Changes to a nanobody modelled against CutA

The target is the divalent-cation tolerance protein CutA, and its site combines strand residues with neighbouring loops. Every structure and outcome here is computed, and none rests on binding measurements.

Target sequence: MILVTAPKGKGVEIARKLVEARIAACVNVGNVKSIYWWQGKIEEDDEEILVIKTRLELVDKIVEYVKRIHPYQVPEIIILPIIGGYEEYLRWVRENTRK

Starting nanobody: QVQLVESGGGLVQAGGSLRLSCAASGSISSFFSMGWYRQAPGKERELVAAIRIRGGTTYYADSVKGRFTISRDNAKNTVYLQMNSLKPEDTAVYYCAAKLGRYDPPYWGQGTQVTVSS

In silico complex, binder last:
């Protein structure tokens, strides 16, 4: 599973490309409020979060693809291991991703 | 691939004013931030002022608060630094900087000299 943050309005485009390339089975796109320090102040942004479901073998391909198409040079990309889940869903992820 | 072109520098007497401009080669509406740094001879480059393009939040170094104002014109893809009540200590090369994303390294302009005489 991969978490990617995108500028508002860009998340669906990135998600669609990942699914079209068959390197992600499904991508959830959600609204997120980003809270962080900027120049000694706490700042807020409205952004989008992508929850990318794929096979472990495709993680590096997704990272490289996102780096190419993401509007930022250093996008937020975080990799999380799926330690378990509903087996039929996990099988669906394998069946809906390619090489 | 972003090019930044500064203009408006020059020589000015103490107490005077200058307005710096930084024109970007493309739309700035999607940028994270733009700002101005300065570097005096023998000193490190320091952040002077910055603006969040979305939302418009501004930052000023303590040394320039109340004297300098940063602003933007998204239609002209330009950021301005209005420098009032200039002091000899403000003498430096002023660099425009732009960040596309929050964690991105900045793109830099070529710099423009500001010299404040006493």
């Amino acid at each position: 599973m991969i978490l990617v943050t995108a500028p508002k309005g860009k998340g669906v485009e990135i998600a669609r490309k990942l699914v079209e390339a068959r390197i992600a089975a499904c991508v959830n796109v959600g609204n997120v409020k980003s809270i962080y320090w900027w120049q000694g102040k706490i700042e807020e942004d409205d952004e989008e979060i992508l929850v990318i479901k794929t096979r472990l073998e495709l993680v590096d391909k997704i990272v490289e693809y996102v780096k190419r198409i993401h509007p930022y040079q250093v996008p937020e990309i975080i990799i999380l291991p799926i330690i378990g889940g509903y087996e039929e869903y996990l099988r669906w992820v394998r069946e809906n991703t390619r090489k | 691939q972003v090019q930044l072109v500064e203009s408006g520098g020059g020589l000015v007497q103490a107490g005077g004013s200058l307005r710096l401009s930084c024109a970007a080669s493309g739309s700035i509406s999607s940028f994270f931030s733009m700002g101005w740094y300065r570097q005096a001879p023998g000193k490190e480059r320091e952040l002077v002022a910055a603006i969040r393009i979305r939302g418009g939040t501004t930052y000023y170094a303590d040394s320039v608060k109340g004297r300098f104002t940063i602003s933007r014109d998204n239609a002209k893809n330009t950021v301005y630094l209005q420098m009032n009540s200039l002091k000899p200590e403000d003498t430096a090369v002023y660099y425009c900087a732009a960040k596309l994303g929050r964690y991105d390294p900045p793109y830099w302009g070529q710099g423009t000299q500001v010299t404040v005489s006493s």

Numbering runs sequentially along each chain, without an antibody scheme. The target's strands present aromatic Y36 and W38, basic K41 and acidic E43, D45 and E47, while one loop presents Y72, Q73 and V74. Each step changes the nanobody and is compared with the baseline, the best design so far, initially the starting sequence.

1. R52→I + D104→Q. In CDR2, R52 hydrogen-bonds to target Y36, packs against W38 and forms salt bridges with E43 and D45. In CDR3, D104 rests against target Y72 and Q73 and hydrogen-bonds to the backbone of Q73 and V74. The pair is predicted to impair binding greatly. No reliable complex emerges, and either lost charge could be responsible.

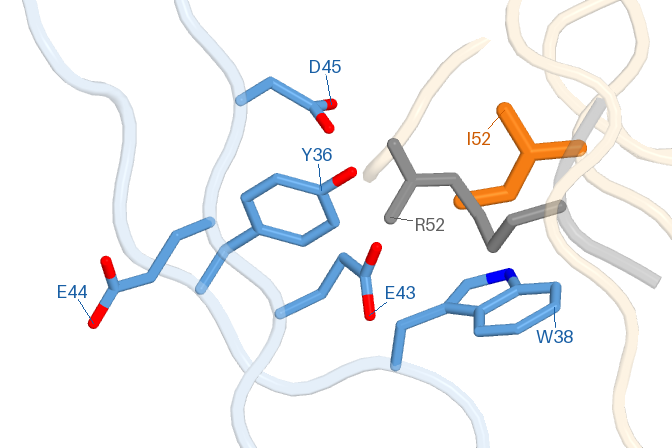
R52→I beside target Y36, W38 and E43 to D45, with the old side chain gray, the new one orange and target residues blue. The close-ups each come from a single predicted structure, whose polar contacts are dashed; the description keeps to bonds found in a majority of the models.

2. R102→K + D104→E + Y107→F. Within CDR3, R102 touches target Y36 and pairs with D45 and E47, D104 holds the loop backbone, and Y107 contacts and hydrogen-bonds to target Q73. Predicted affinity is far lower, and the nanobody's placement becomes uncertain. All charges survive, suggesting that side-chain geometry or the tyrosine hydroxyl matters.

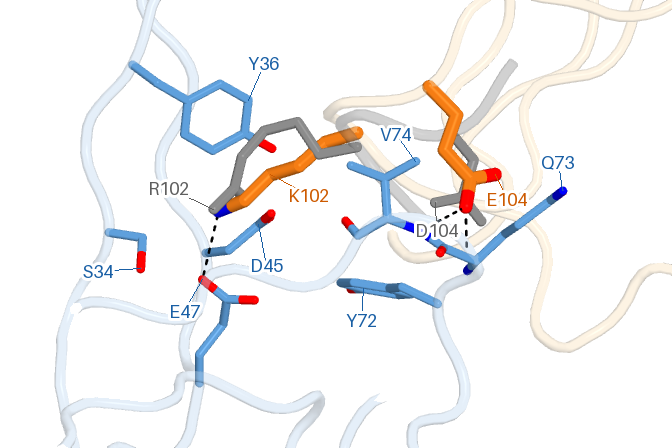
R102→K + D104→E with target Y36, D45, E47 and Y72 to V74.

3. D104→A. This changes only the aspartate bonded to the backbone of target Q73 and V74. The modelled interaction gets much weaker, with no dependable binding arrangement. The carboxylate probably accepts hydrogen bonds from backbone amides, which a methyl group cannot do.

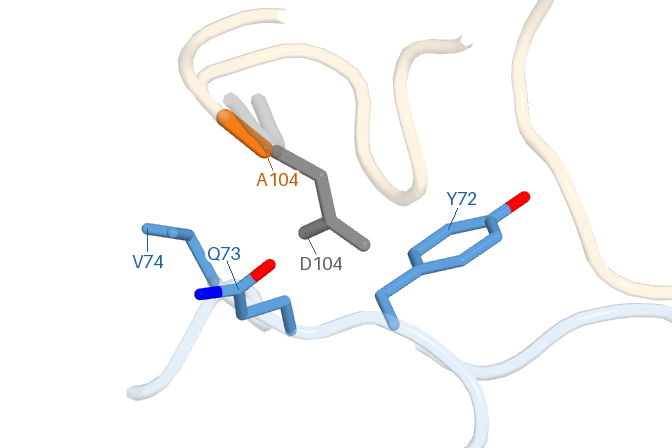
D104→A beside target Y72, Q73 and V74.

4. F32→L + A50→T + T58→F. F32 in CDR1 lies against target Y36 and W38; in CDR2, A50 meets W38 and T58 makes a backbone hydrogen bond with target K41. Together these are predicted to impair binding severely. The complex is too uncertain to interpret, though lost aromatic packing or crowding near W38 is plausible.

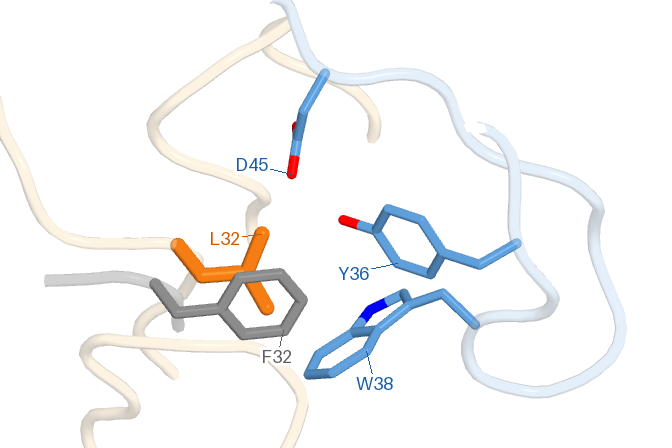
F32→L beside target Y36, W38 and D45.

5. R52→K + D104→I. The arginine spans the target's aromatic and acidic strand residues, and the aspartate grips its loop. Predicted affinity is much lower, and no convincing complex forms. Lysine keeps the positive charge, but isoleucine, like alanine, lacks side-chain hydrogen bonding, which may be explanation enough.

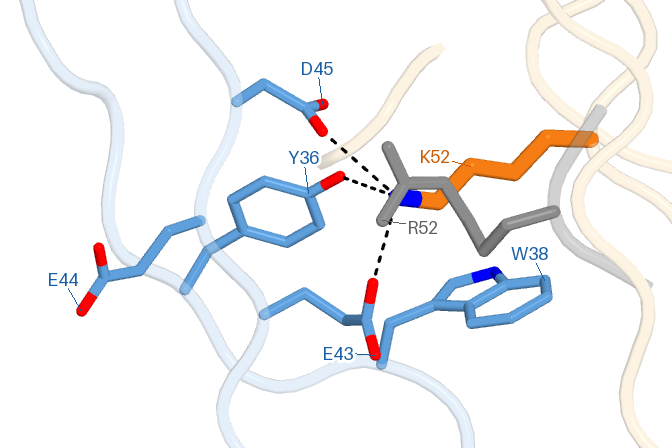
R52→K among target Y36, W38 and E43 to D45.

6. D104→Q. The aspartate contacting target Y72, Q73 and V74 is now the sole change. The modelled interaction gets far weaker, leaving the nanobody without a settled position. Glutamine is polar but longer and neutral, so the loop seems to need aspartate's short reach, its charge or both. This change alone could account for step 1.

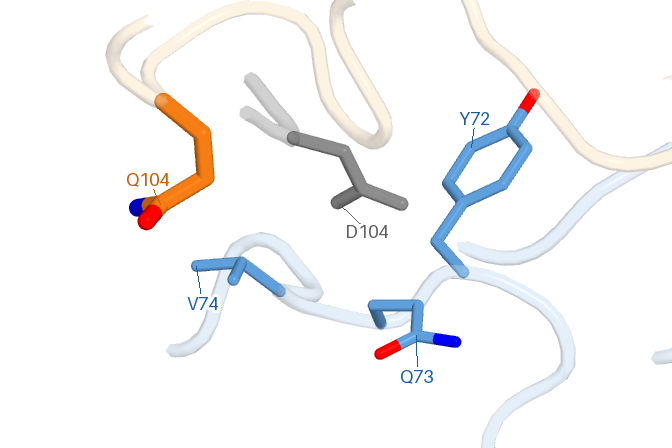
D104→Q beside target Y72, Q73 and V74.

7. P105→L. This CDR3 proline sits against target Q73. Predicted affinity is essentially unchanged, and the baseline stays. L105 makes a backbone hydrogen bond with Q73, plausibly through the amide hydrogen that proline lacks, but nanobody Y107 loses its own bond to Q73. The two effects may cancel.

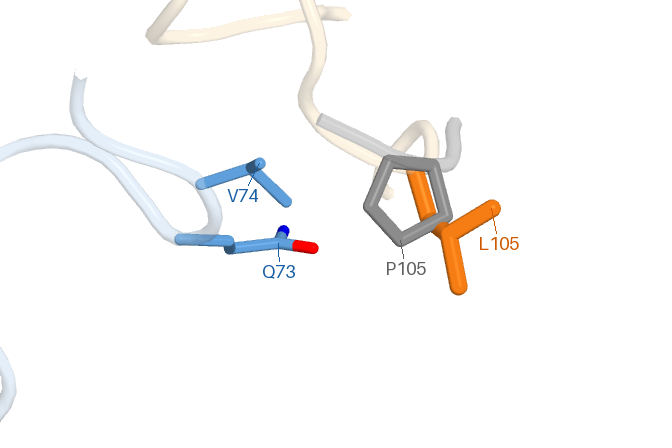
P105→L beside target Q73 and V74.

8. S33→D + R52→L + D104→T. S33 in CDR1 only grazes target W38, whereas R52 and D104 make their strand and loop contacts. The combination is predicted to impair binding heavily, and yields no trustworthy structure. Losing D104 could suffice, so little is learned about the other changes.

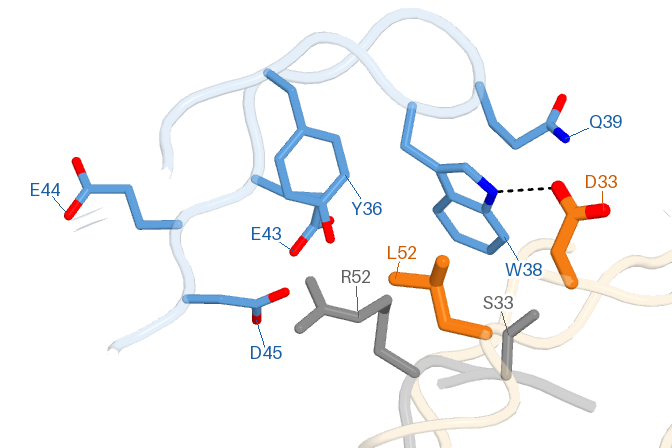
R52→L + S33→D near target Y36, W38, Q39 and E43 to D45.

9. I51→V + R52→Y + G101→M. I51 in CDR2 brushes target W38, R52 bridges to E43 and D45, and G101 in CDR3 scarcely reaches target Y72. Predicted affinity is far lower, with no well-defined complex despite retaining D104. A rigid ring at 52 or lost glycine flexibility might be responsible, but neither is isolated.

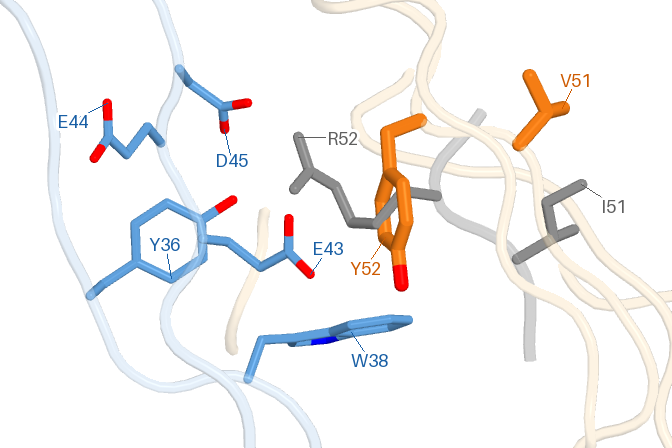
R52→Y + I51→V near target Y36, W38 and E43 to D45.

10. T57→S + T58→I. In CDR2, T57 touches and hydrogen-bonds to target E43, while T58 has a backbone bond with K41. The pair is predicted to improve binding and becomes the baseline. S57 keeps the E43 bond, and I58 only skims W38 and K41. Nanobody R52 now packs against E43 and bonds to the target's E44 backbone, suggesting that CDR2 settles differently.

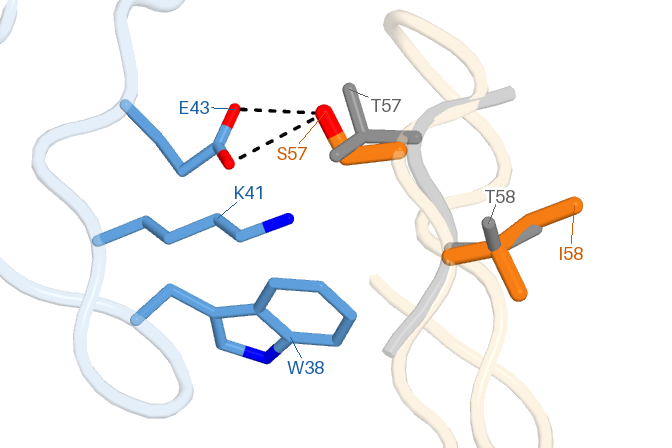
T57→S + T58→I beside target W38, K41 and E43.

11. I58→T + D104→A. I58 lightly touches target W38 and K41, and D104 still holds the loop. The modelled interaction gets much weaker. T58 regains the K41 bond, but A104 merely rests against Q73, and nanobody R52 loses its packing and salt bridge with E43 and its bond to E44. Given step 3, the missing aspartate is the likelier cause.

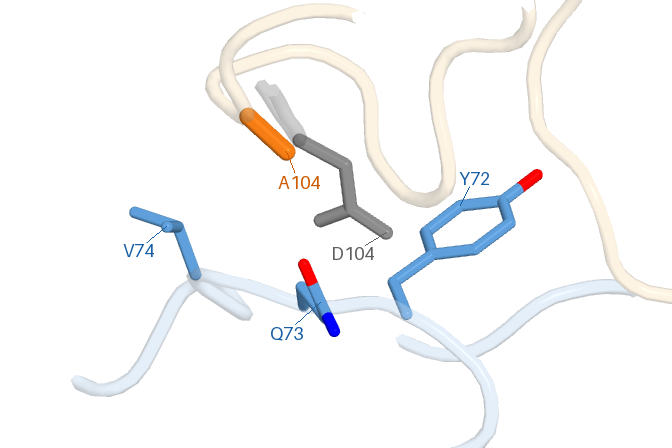
D104→A against target Y72, Q73 and V74.

12. S30→V + R52→L + P105→R. S30 in CDR1 has no persistent target contact, R52 engages target Y36, W38 and E43 through D45, and P105 touches Q73. Predicted affinity is higher, and all three changes are carried forward. V30 remains uninvolved, L52 packs against W38 and E43, and R105 makes a backbone bond with Q73, while nanobody Y107 stops packing there. No single change can be credited, but R52's salt bridges appear dispensable here, perhaps because leucine covers the tryptophan adequately.

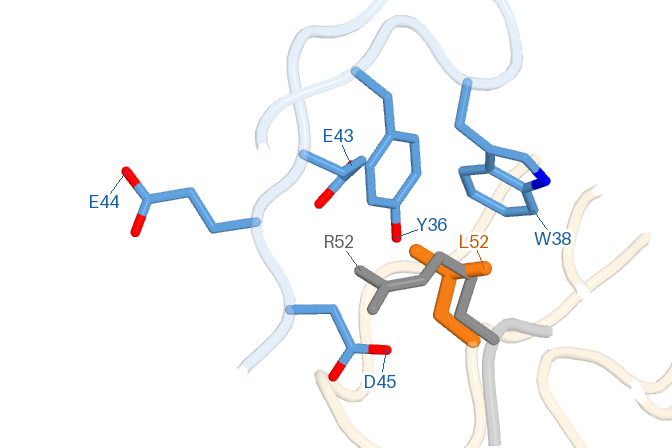
R52→L among target Y36, W38 and E43 to D45.

13. A50→M + D104→L. A50 lies against target W38, and D104 bonds to the backbone of Q73 and V74. These changes are predicted to impair binding sharply, and no credible complex remains. Leucine cannot replace the aspartate's bonds, and methionine may also crowd W38.

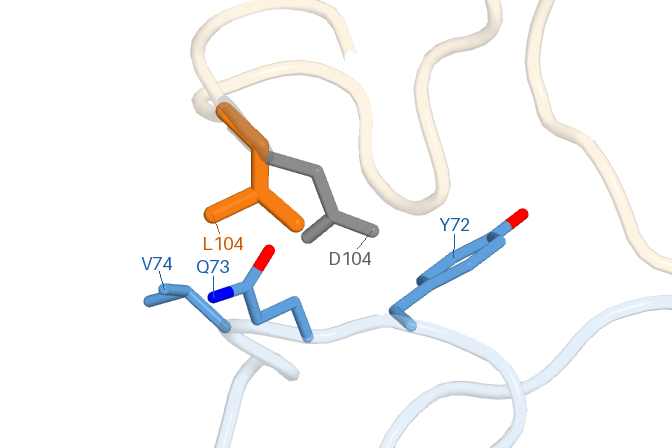
D104→L beside target Y72, Q73 and V74.

14. Y103→R. This CDR3 tyrosine packs against target V74. The modelled interaction gets stronger, making this design the baseline. R103 preserves the packing and adds a hydrogen bond to the V74 backbone. Its long, flexible side chain probably serves both purposes, and nearby target E76 may favor the charge, although no salt bridge appears.

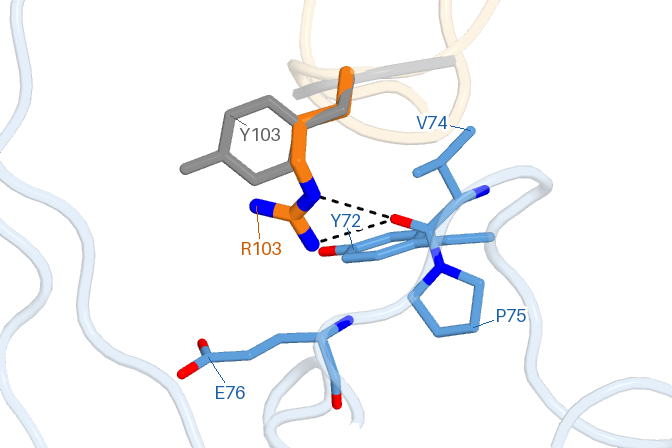
Y103→R near target Y72, V74, P75 and E76.

15. G55→I + R103→P. G55 in CDR2 makes no lasting target contact, while R103 touches and bonds to V74. Predicted affinity is lower. I55 reaches target E43 and D45, and nanobody R54 gains a bond to Y72, but P103 keeps only the V74 packing and nanobody I58 loses a backbone bond with K41 present in the baseline. The lost bonds probably outweigh the gains.

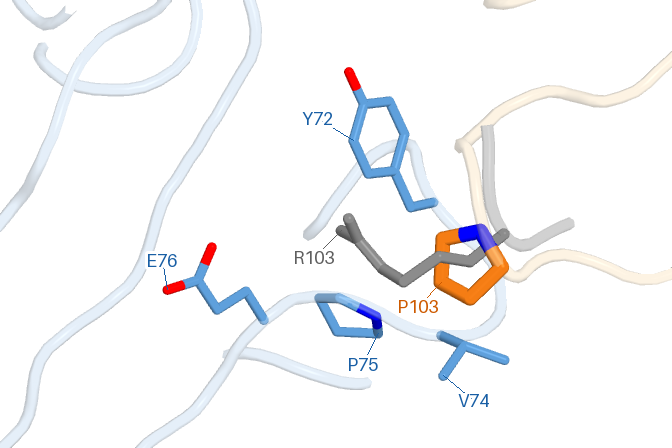
R103→P near target Y72, V74, P75 and E76.

16. L52→R + D104→A. L52 packs against target W38 and E43, and D104 secures the loop. The modelled interaction gets far weaker. R52 recovers its Y36 bond and D45 salt bridge, but A104 hardly reaches Q73. Nanobody F32 gains contact with Y72, and L100 and Y107 bond to Q73, while R54, I58 and R105 lose their links to target D45, K41 and Q73, respectively. This rearrangement apparently cannot compensate for the aspartate.

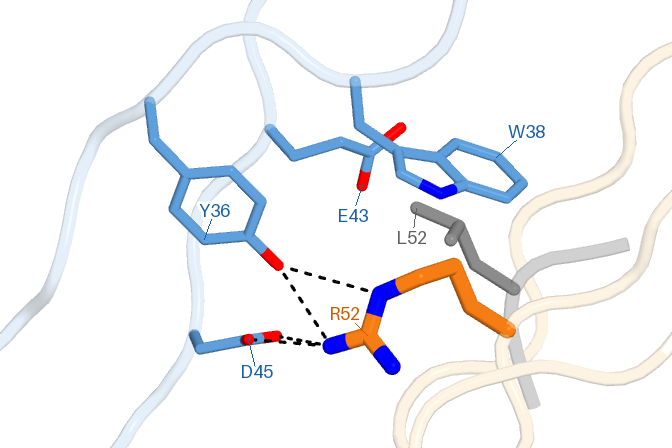
L52→R among target Y36, W38, E43 and D45.

The best design comes from step 14 and carries S30→V + R52→L + T57→S + T58→I + Y103→R + P105→R. Its predicted affinity is far higher than the starting nanobody's, and its interface is modelled with confidence.

Final nanobody: QVQLVESGGGLVQAGGSLRLSCAASGSISVFFSMGWYRQAPGKERELVAAILIRGGSIYYADSVKGRFTISRDNAKNTVYLQMNSLKPEDTAVYYCAAKLGRRDRPYWGQGTQVTVSS

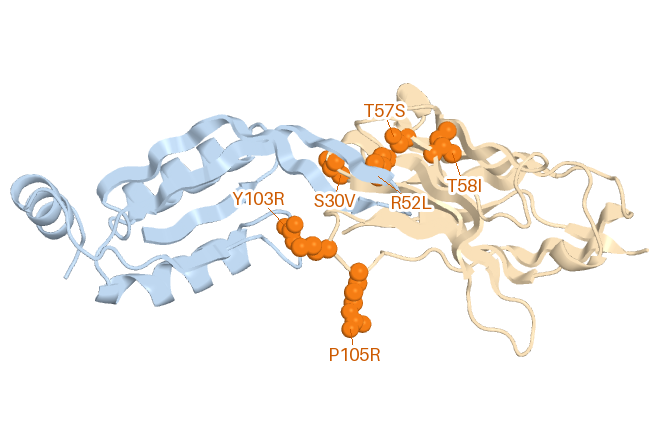
The final complex, with the target pale blue, the nanobody pale orange and side chains differing from the start as orange spheres.

At the target's loop, the predictions favor aspartate at nanobody position 104, bonded to the Q73 and V74 backbone. Every design replacing it fares much worse, including those with alanine or glutamine as the only change. Beside it, they favor arginine at 103, which both packs against and bonds to V74. Position 105 appears more tolerant, with leucine or arginine making a backbone bond with Q73.

On the strands, the favored design surrounds target W38 with nanobody F32, A50, L52 and Y59, a largely nonpolar set. Nanobody R54 and R102 pair with target D45 and E47, a small hydroxyl side chain at 57 bonds to E43, and I58 makes a backbone bond with K41. The predictions argue above all against replacing D104. More tentatively, because these changes come only in combinations, they discourage enlarging A50, losing the ring at 32, and placing tyrosine at 52 or proline at 103.